The target is a Brachyspira protein containing an RNA polymerase sigma-70 region 2 domain: MENKIIIINENEKDYWIEYKKTLSPKIKEAFVVKYNNLVEYASNRIYIKNKHRRNIKLKDLIKFGSFGLLNAIDEYEPDIDIKFKNYALIGIMAYIYEEMWKIKTSPTKDIQNLINIILNENKEKE

The starting binder is a nanobody: QVQLVESGGGLVQAGGSLRLSCAASGFTFSNYPMAWFRRAPGKEREFVAYISSSGDSTEYTDSVKGRFTISRDHAKNTVSLQMNSLRPEDTAVYYCAKIFFFIPGLALYWGQGTRVTVSA

Predicted structure:
Amino acid sequence: MENKIIIINENEKDYWIEYKKTLSPKIKEAFVVKYNNLVEYASNRIYIKNKHRRNIKLKDLIKFGSFGLLNAIDEYEPDIDIKFKNYALIGIMAYIYEEMWKIKTSPTKDIQNLINIILNENKEKE
Amino acid sequence: QVQLVESGGGLVQAGGSLRLSCAASGFTFSNYPMAWFRRAPGKEREFVAYISSSGDSTEYTDSVKGRFTISRDHAKNTVSLQMNSLRPEDTAVYYCAKIFFFIPGLALYWGQGTRVTVSA
């Protein structure tokens, strides 16, 4: 694969500025790589707290959390008075909880397919 | 227009309690998850507590778990934060936040904040 963009604390602000101008998929992927640990953290925390509800699967929470992270990257404005880590964490947790409720009441294959497409850059399976 | 108004802050001794309130207007309150954030002097704004749109799911930052309780009242359009066993490190300006989703984005809306000071 070609050269990877690696986002570290020292270069992050410059990449936010460039991402908001270009919407580069490579920059978005680099943000996902840097912050995917928030998805893992939130998904595991919520899973452990709620696993007694029998219909909860960790892999579904991770998929919801990953979608929440993708949304947070697109909505974050680097000038606002909150660091992205804190902004993204609340968005990830909120998205997991709100989707968990919706799946209980009206789960569909289409929702899961949309999440997979976003995570895999439009990879087609059907 | 979204309006979030925090109240209930003040000066309290360590070990004491306060109840913060957030009055919400300008949106359908019951459709949105809500949160509390805080900013301590010299620090960035950080997550404190979250409550789902239905009110049935909550999350807390580890340092307040067991001491703080978030709740919401859909009839009064309010979010509350009961803070017990307060410590000096809980000193901060506390902000109520509305969370909403749309594809592809996520947005946060903030109130003006209410100051909490916990003296030793």
């Amino acid at each position: 694969m070609e050269n990877k963009i690696i986002i570290i604390n020292e270069n992050e602000k410059d990449y936010w500025i460039e991402y908001k101008k270009t919407l580069s998929p490579k920059i978005k992927e680099a943000f996902v790589v840097k912050y995917n640990n928030l998805v893992e953290y939130a998904s595991n925390r919520i899973y452990i707290k709620n696993k007694h509800r029998r219909n909860i699967k960790l892999k579904d929470l991770i998929k919801f959390g990953s979608f929440g992270l993708l949304n947070a990257i697109d909505e974050y404005e680097p000038d606002i008075d909150i660091k992205f880590k804190n902004y993204a964490l609340i968005g990830i947790m909120a998205y997991i909880y709100e989707e968990m409720w919706k799946i209980k009441t009206s789960p569909t294959k289409d929702i899961q397919n949309l999440i997979n497409i976003i995570l895999n850059e439009n990879k087609e399976k059907e | 227009q979204v309006q979030l108004v925090e109240s209930g802050g003040g000066l309290v001794q360590a070990g004491g309690s306060l109840r913060l309130s957030c009055a919400a207007s300008g949106f359908t309150f019951s459709n949105y998850p809500m949160a509390w954030f805080r900013r301590a002097p010299g620090k960035e704004r950080e997550f404190v507590a979250y409550i789902s749109s239905s009110g049935d799911s909550t999350e807390y930052t580890d340092s307040v778990k067991g001491r703080f309780t978030i709740s919401r009242d859909h009839a009064k359009n309010t979010v509350s934060l009961q803070m017990n066993s307060l410590r000096p490190e809980d000193t901060a300006v506390y902000y109520c936040a509305k969370i909403f989703f749309f594809i592809p984005g996520l947005a946060l809306y903030w109130g003006q904040g209410t100051r909490v000071t916990v003296s030793a």

The site is mostly helical. Target Tyr87, Ile90, Met93, Ala94, Tyr95 and Tyr97 offer nonpolar surface, while target Arg45, Lys49, Asp81 and Glu98 supply charge. The nanobody meets them with its framework and its CDR loops. Numbering is sequential along each chain and follows no antibody scheme.

All structures and binding effects here are computed and would need experiments to confirm them. Each candidate makes one binder mutation in the incumbent, the best design so far.

Q: Binder Glu59 in CDR2 forms a salt bridge with target Arg45, lies against Met93 and Tyr97, and hydrogen-bonds to Tyr97. After Glu59→Thr, does predicted binding go down?

A: Yes, it goes down, and no reliable pose emerges. Short, neutral threonine probably cannot replace the charge pairing.

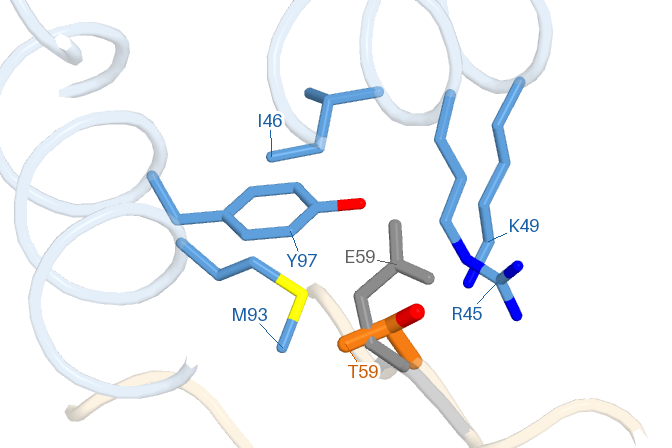
Glu59→Thr is overlaid on the earlier pose near target Arg45, Met93 and Tyr97, with the old side chain gray, the new one orange and target residues blue. Only one of the repeated predictions is pictured each time, with dashes for its possible hydrogen bonds; the description keeps to bonds found in a majority of the models.

Q: Does Glu59→Tyr, replacing that same salt-bridging glutamate, gain or lose predicted affinity?

A: It loses predicted affinity, and the binder's placement is uncertain. Aromatic bulk seems a poor substitute for negative charge beside target Arg45.

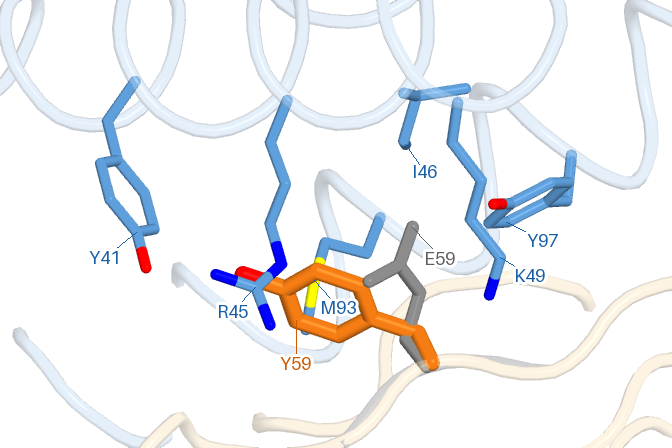
Glu59→Tyr is overlaid on the earlier pose near target Tyr41, Arg45, Lys49 and Tyr97.

Q: Binder Tyr50 in CDR2 rests against target Ala94 and Tyr97 and hydrogen-bonds to Glu98. Briefly, what does Tyr50→Asn do?

A: It impairs predicted binding, leaving no dependable pose. Asparagine is probably too small and polar to cover the surface under the ring.

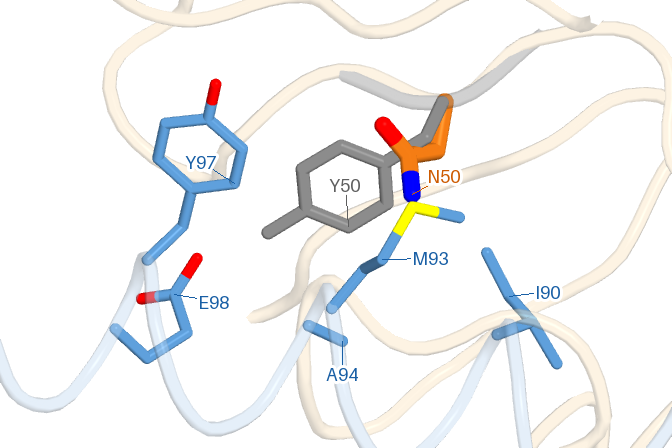
Tyr50→Asn is overlaid on the earlier pose near target Ala94, Tyr97 and Glu98.

Q: Tyr50→Phe keeps that ring but removes the hydroxyl that bonds to target Glu98. With only this difference, would modelled binding remain the same?

A: No, it is predicted to increase, and this candidate becomes the incumbent. Phe50 still contacts target Ala94 and Tyr97, suggesting that the ring matters most. The hydrogen bond may not have repaid the cost of taking the hydroxyl out of water.

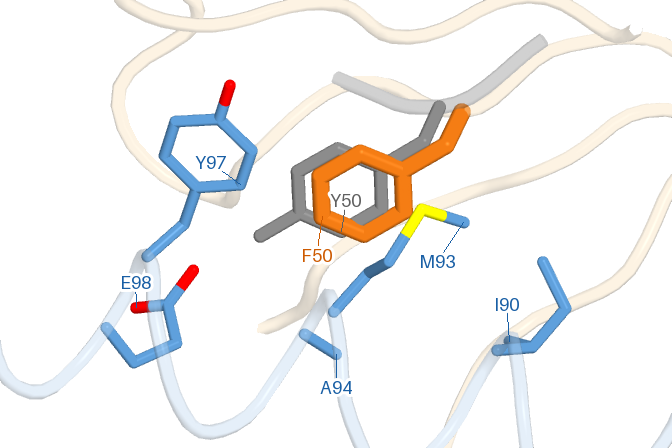
Tyr50→Phe is shown with target Ile90, Ala94, Tyr97 and Glu98.

Q: Binder Ile99 in CDR3 sits against target Ile90 and Ala94. After Ile99→Thr, does predicted binding fall?

A: Yes, it falls, and the binder cannot be placed confidently. Threonine likely gives up nonpolar contact while bringing a hydroxyl to a greasy patch.

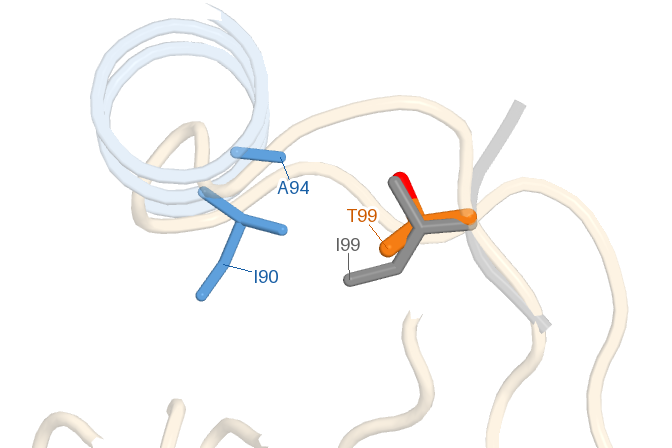
Ile99→Thr is overlaid on the earlier pose near target Ile90 and Ala94.

Q: Binder Phe101 in CDR3 contacts target Ala94 and Tyr95. Does Phe101→Pro gain or lose predicted affinity?

A: It gains a great deal in the prediction, and Pro101 joins Phe50 in the incumbent. Proline keeps contact with target Ala94 and adds a backbone hydrogen bond to Asn71. Its ring restricts the backbone, which may hold CDR3 in a shape that fits the site.

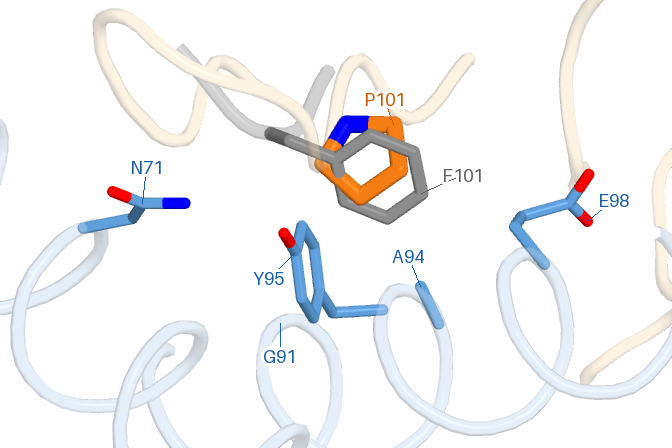
Phe101→Pro is shown with target Asn71, Ala94 and Tyr95.

Q: Binder Leu106 in CDR3 nestles among target Asn71, Ala72, Tyr87 and Gly91, and its backbone hydrogen-bonds to Asn71 and Tyr87. What does Leu106→Arg do?

A: It impairs predicted binding. Arginine only grazes target Glu75, and binder Phe50 and Leu108 lose contact with target Ile90. A long, charged side chain probably fits this niche poorly.

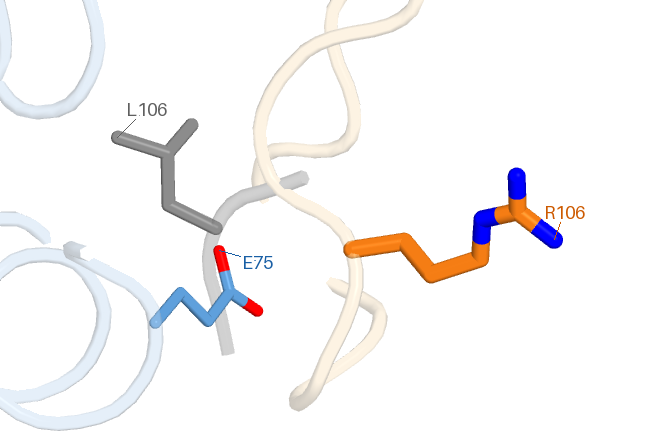
Leu106→Arg is shown near target Glu75, with the old binder overlaid on the new pose.

Q: Binder Ser54 in CDR2 leans on target Trp101. If Ser54→Gly were the only difference, would modelled binding remain the same?

A: No, it is predicted to decrease sharply. Glycine makes no lasting contact, and binder Arg45 loses its packing against target Asp81, although binder Trp110 reaches target Ile82. Added loop flexibility may compound the lost contact.

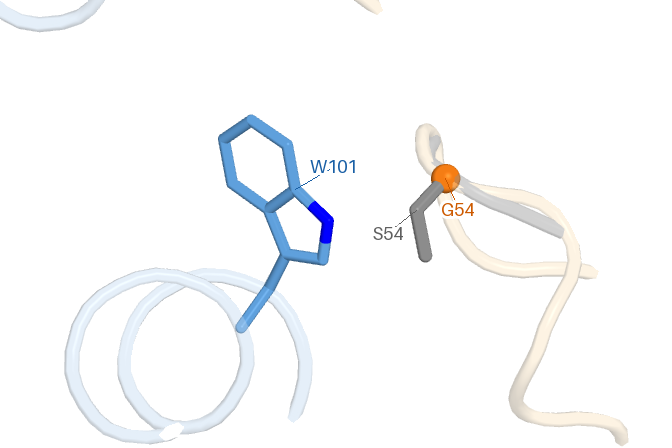
Ser54→Gly is shown near target Trp101, with the old binder overlaid on the new pose.

Q: Binder Pro101 touches target Ala94 and bonds through its backbone to Asn71. After Pro101→Tyr, does predicted binding go down?

A: Yes, it goes down. Tyrosine contacts target Tyr95 and Glu98 and hydrogen-bonds to Glu99, and the framework gains contacts too. However, binder Phe102 leaves target Tyr95, and binder Glu59 loses its salt bridge to target Arg45. An aromatic ring here seems to shift the wider fit.

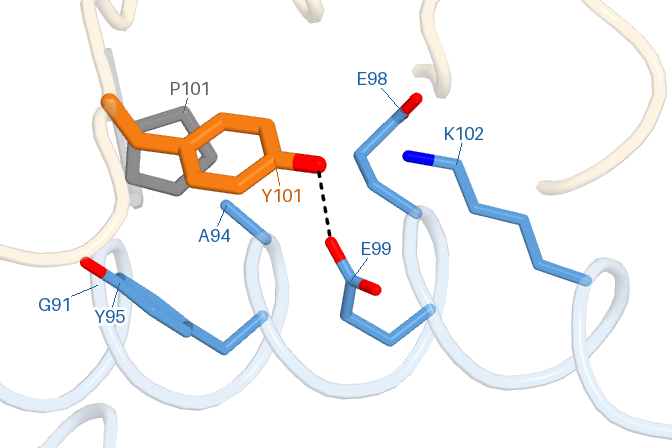
Pro101→Tyr is shown with target Ala94, Tyr95, Glu98 and Glu99.

Q: Binder Pro104 in CDR3 only brushes target Asn71 and Glu75. Does Pro104→Arg gain or lose predicted affinity?

A: The predicted loss is large. Arginine lands near the like charge of target Lys125, binder Pro101 loses its bond to target Asn71, and binder Phe102 leaves target Tyr95 and Glu98. Repulsion and a looser loop may both contribute.

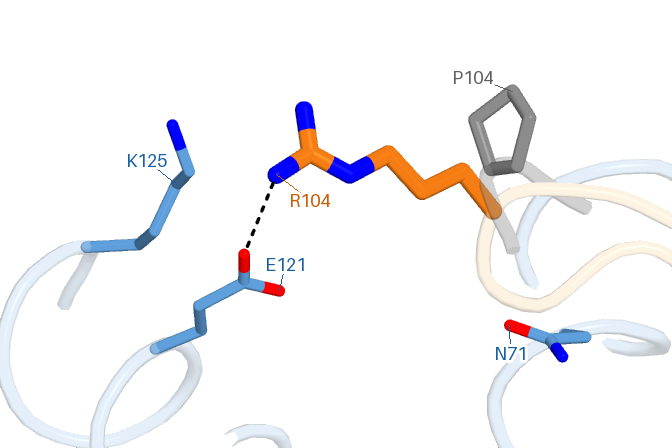
Pro104→Arg is shown with target Asn71, Glu121 and Lys125.

Q: Leu106→Ile places an isomer where binder leucine meets target Asn71, Ala72, Tyr87 and Gly91. Briefly, what is the effect?

A: It greatly impairs predicted binding. Isoleucine holds no stable contact, binder Ser54 leaves target Trp101, and binder Pro101 loses its bond to target Asn71. Branching next to the backbone may spoil the fit despite similar hydrophobicity.

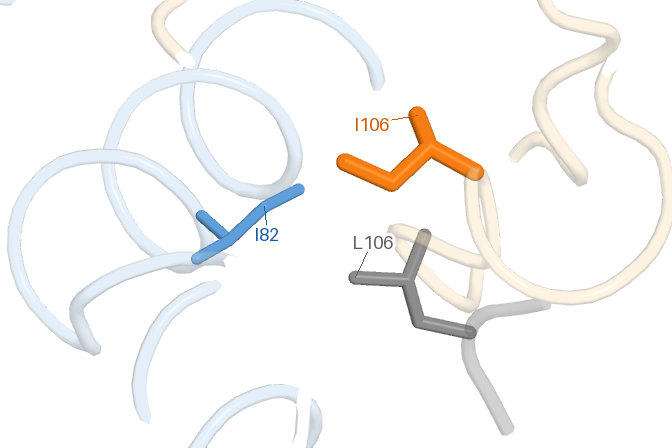
Leu106→Ile is shown near target Ile82, with the old binder overlaid on the new pose.

Q: Binder Ala35 in CDR1 just reaches target Ile90. With Ala35→Val alone, would modelled binding remain the same?

A: No, it is expected to decrease. Valine presses against target Ile90, but binder Phe50 loses that contact, and binder Glu59 loses its salt bridge to target Arg45. The added bulk may wedge the surfaces apart.

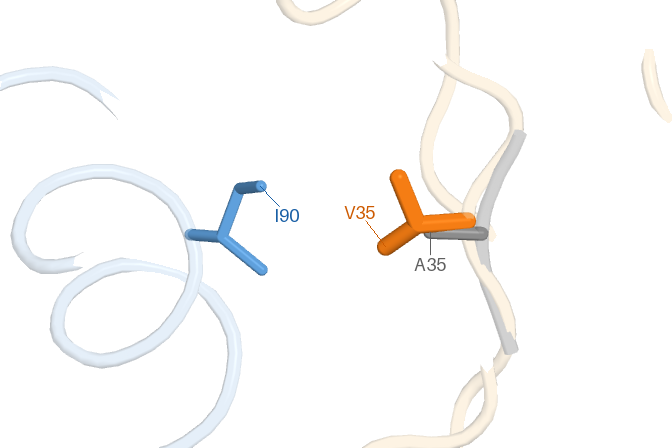
Ala35→Val is shown with target Ile90.

Q: Binder Glu59 now pairs with target Arg45 and Lys49, contacts Met93 and Tyr97, and hydrogen-bonds to Tyr97. After Glu59→Asp, does predicted binding drop?

A: No, it stays about level, and the incumbent keeps Glu59. Aspartate makes the same contacts, although binder Arg39 and Arg45 lose packing against target Asp81. Set beside threonine and tyrosine, this suggests that charge matters more than length here.

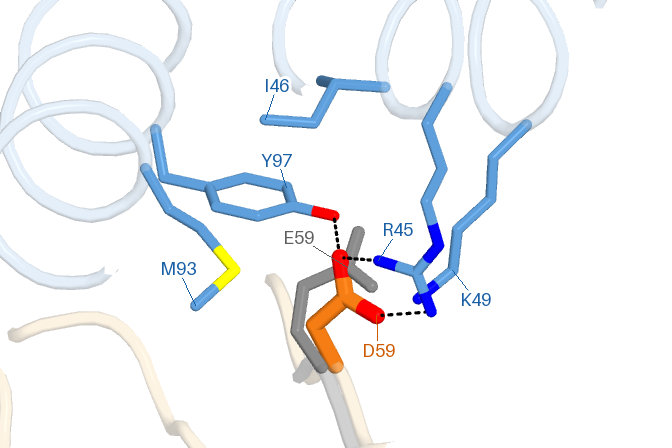
Glu59→Asp is shown with target Arg45, Lys49, Met93 and Tyr97.

Q: Binder Gly105 in CDR3 skims target Asn71 and Glu75. Does Gly105→Pro gain or lose predicted affinity?

A: It loses heavily in the prediction. Proline merely grazes target Glu75, and binder Leu108 parts from target Ile90. The loop may need backbone angles that glycine allows and proline forbids.

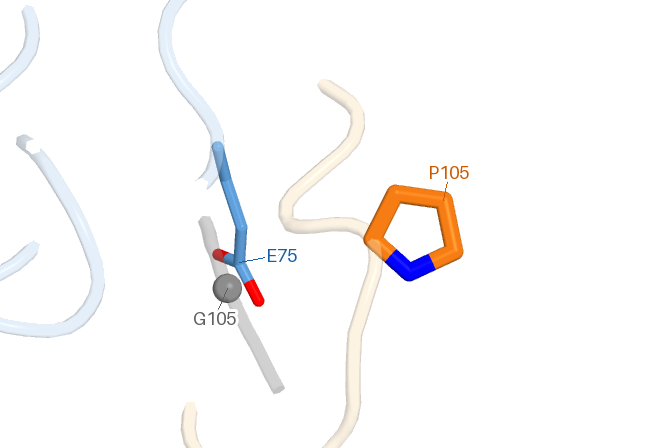
Gly105→Pro is shown near target Glu75, with the old binder overlaid on the new pose.

Q: Binder Ser53 in CDR2 hydrogen-bonds to target Glu98 through backbone and side chain. What does Ser53→Gly do?

A: It impairs predicted binding. Glycine keeps no consistent contact, and CDR3 contacts shift: binder Ile103 reaches target Phe67 and Asn71, while binder Pro101 loses its bond to Asn71. The serine hydroxyl probably helps anchor CDR2 on the target's carboxylate.

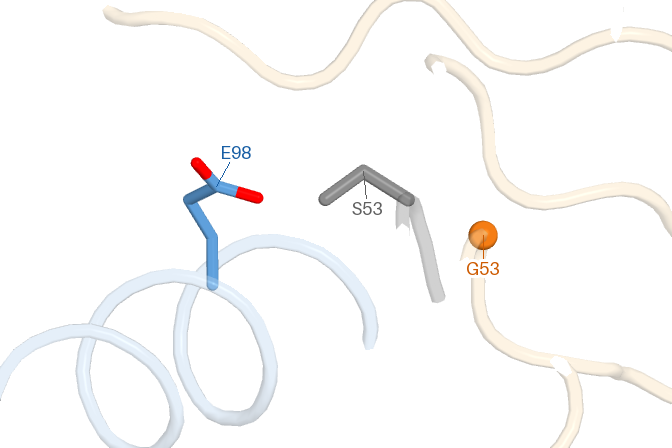
Ser53→Gly is shown with target Glu98.

Q: Binder Phe102 in CDR3 lies against target Tyr95 and Glu98. If Phe102→Lys were the only difference, would modelled binding remain the same?

A: No, it is predicted to decrease steeply. The new lysine sits near the target's own Lys102, binder Phe50 and Leu108 leave target Ile90, and binder Leu106 leaves target Ala72. Lost aromatic packing and charge repulsion are plausible causes.

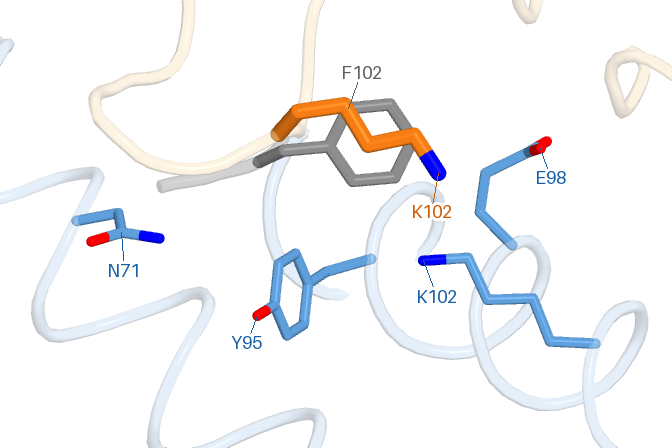
Phe102→Lys is shown with target Tyr95, Glu98 and Lys102.

Q: Leu106→Gly removes the binder side chain lodged among target Asn71, Ala72, Tyr87 and Gly91. Does predicted binding go down?

A: Yes, it goes down. Glycine scarcely reaches target Glu75, and binder Phe50 and Leu108 lose target Ile90, although binder Phe102 picks up target Glu99. Together with arginine and isoleucine, this suggests that leucine's particular shape seats the loop.

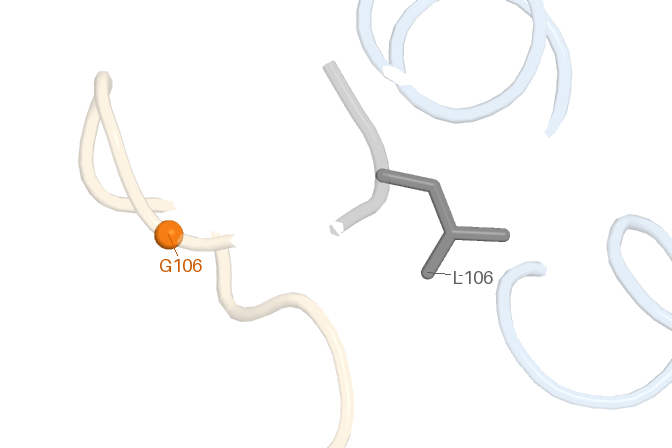
Leu106→Gly is shown with the old binder overlaid on the new pose and no target residue near enough to draw.

The best design carries Tyr50→Phe and Phe101→Pro, has a confidently modelled interface, and is predicted to bind far better than the start: QVQLVESGGGLVQAGGSLRLSCAASGFTFSNYPMAWFRRAPGKEREFVAFISSSGDSTEYTDSVKGRFTISRDHAKNTVSLQMNSLRPEDTAVYYCAKIFPFIPGLALYWGQGTRVTVSA

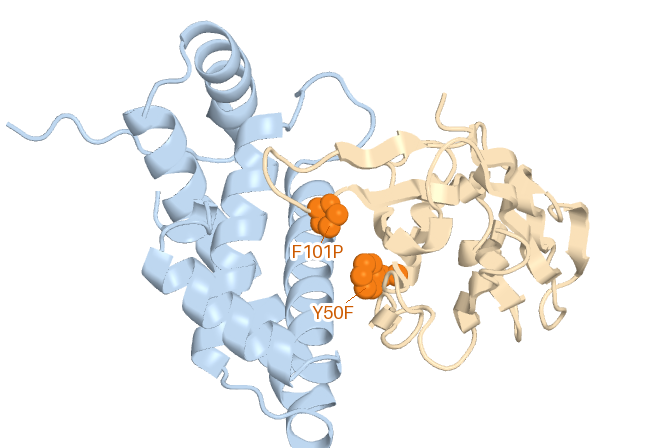
The final complex shows the target in pale blue and the binder in pale orange, with Phe50 and Pro101 as orange spheres.

The predictions favor a nonpolar center, with binder Phe37, Phe47, Phe50, Ile99 and Leu108 gathered around target Ile90, and a small alanine at binder position 35. In CDR3 they favor proline at 101 and 104, glycine at 105, phenylalanine at 102 against target Tyr95, and leucine at 106 beside target Asn71 and Tyr87. In CDR2 they favor an acidic residue at 59 facing target Arg45 and Lys49, and serines at 53 and 54 meeting target Glu98 and Trp101. Salt bridges from binder Arg39 and Arg45 to target Asp81, and from binder Asp56 to target Arg53 and Arg54, also appear in the model, though no candidate mutates those positions.

The predictions disfavor small polar residues at binder positions 50 and 99, aromatic rings at 101, positive charge at 102, 104 or 106, glycine at 53, 54 or 106, proline at 105, and even the seemingly mild isoleucine at 106.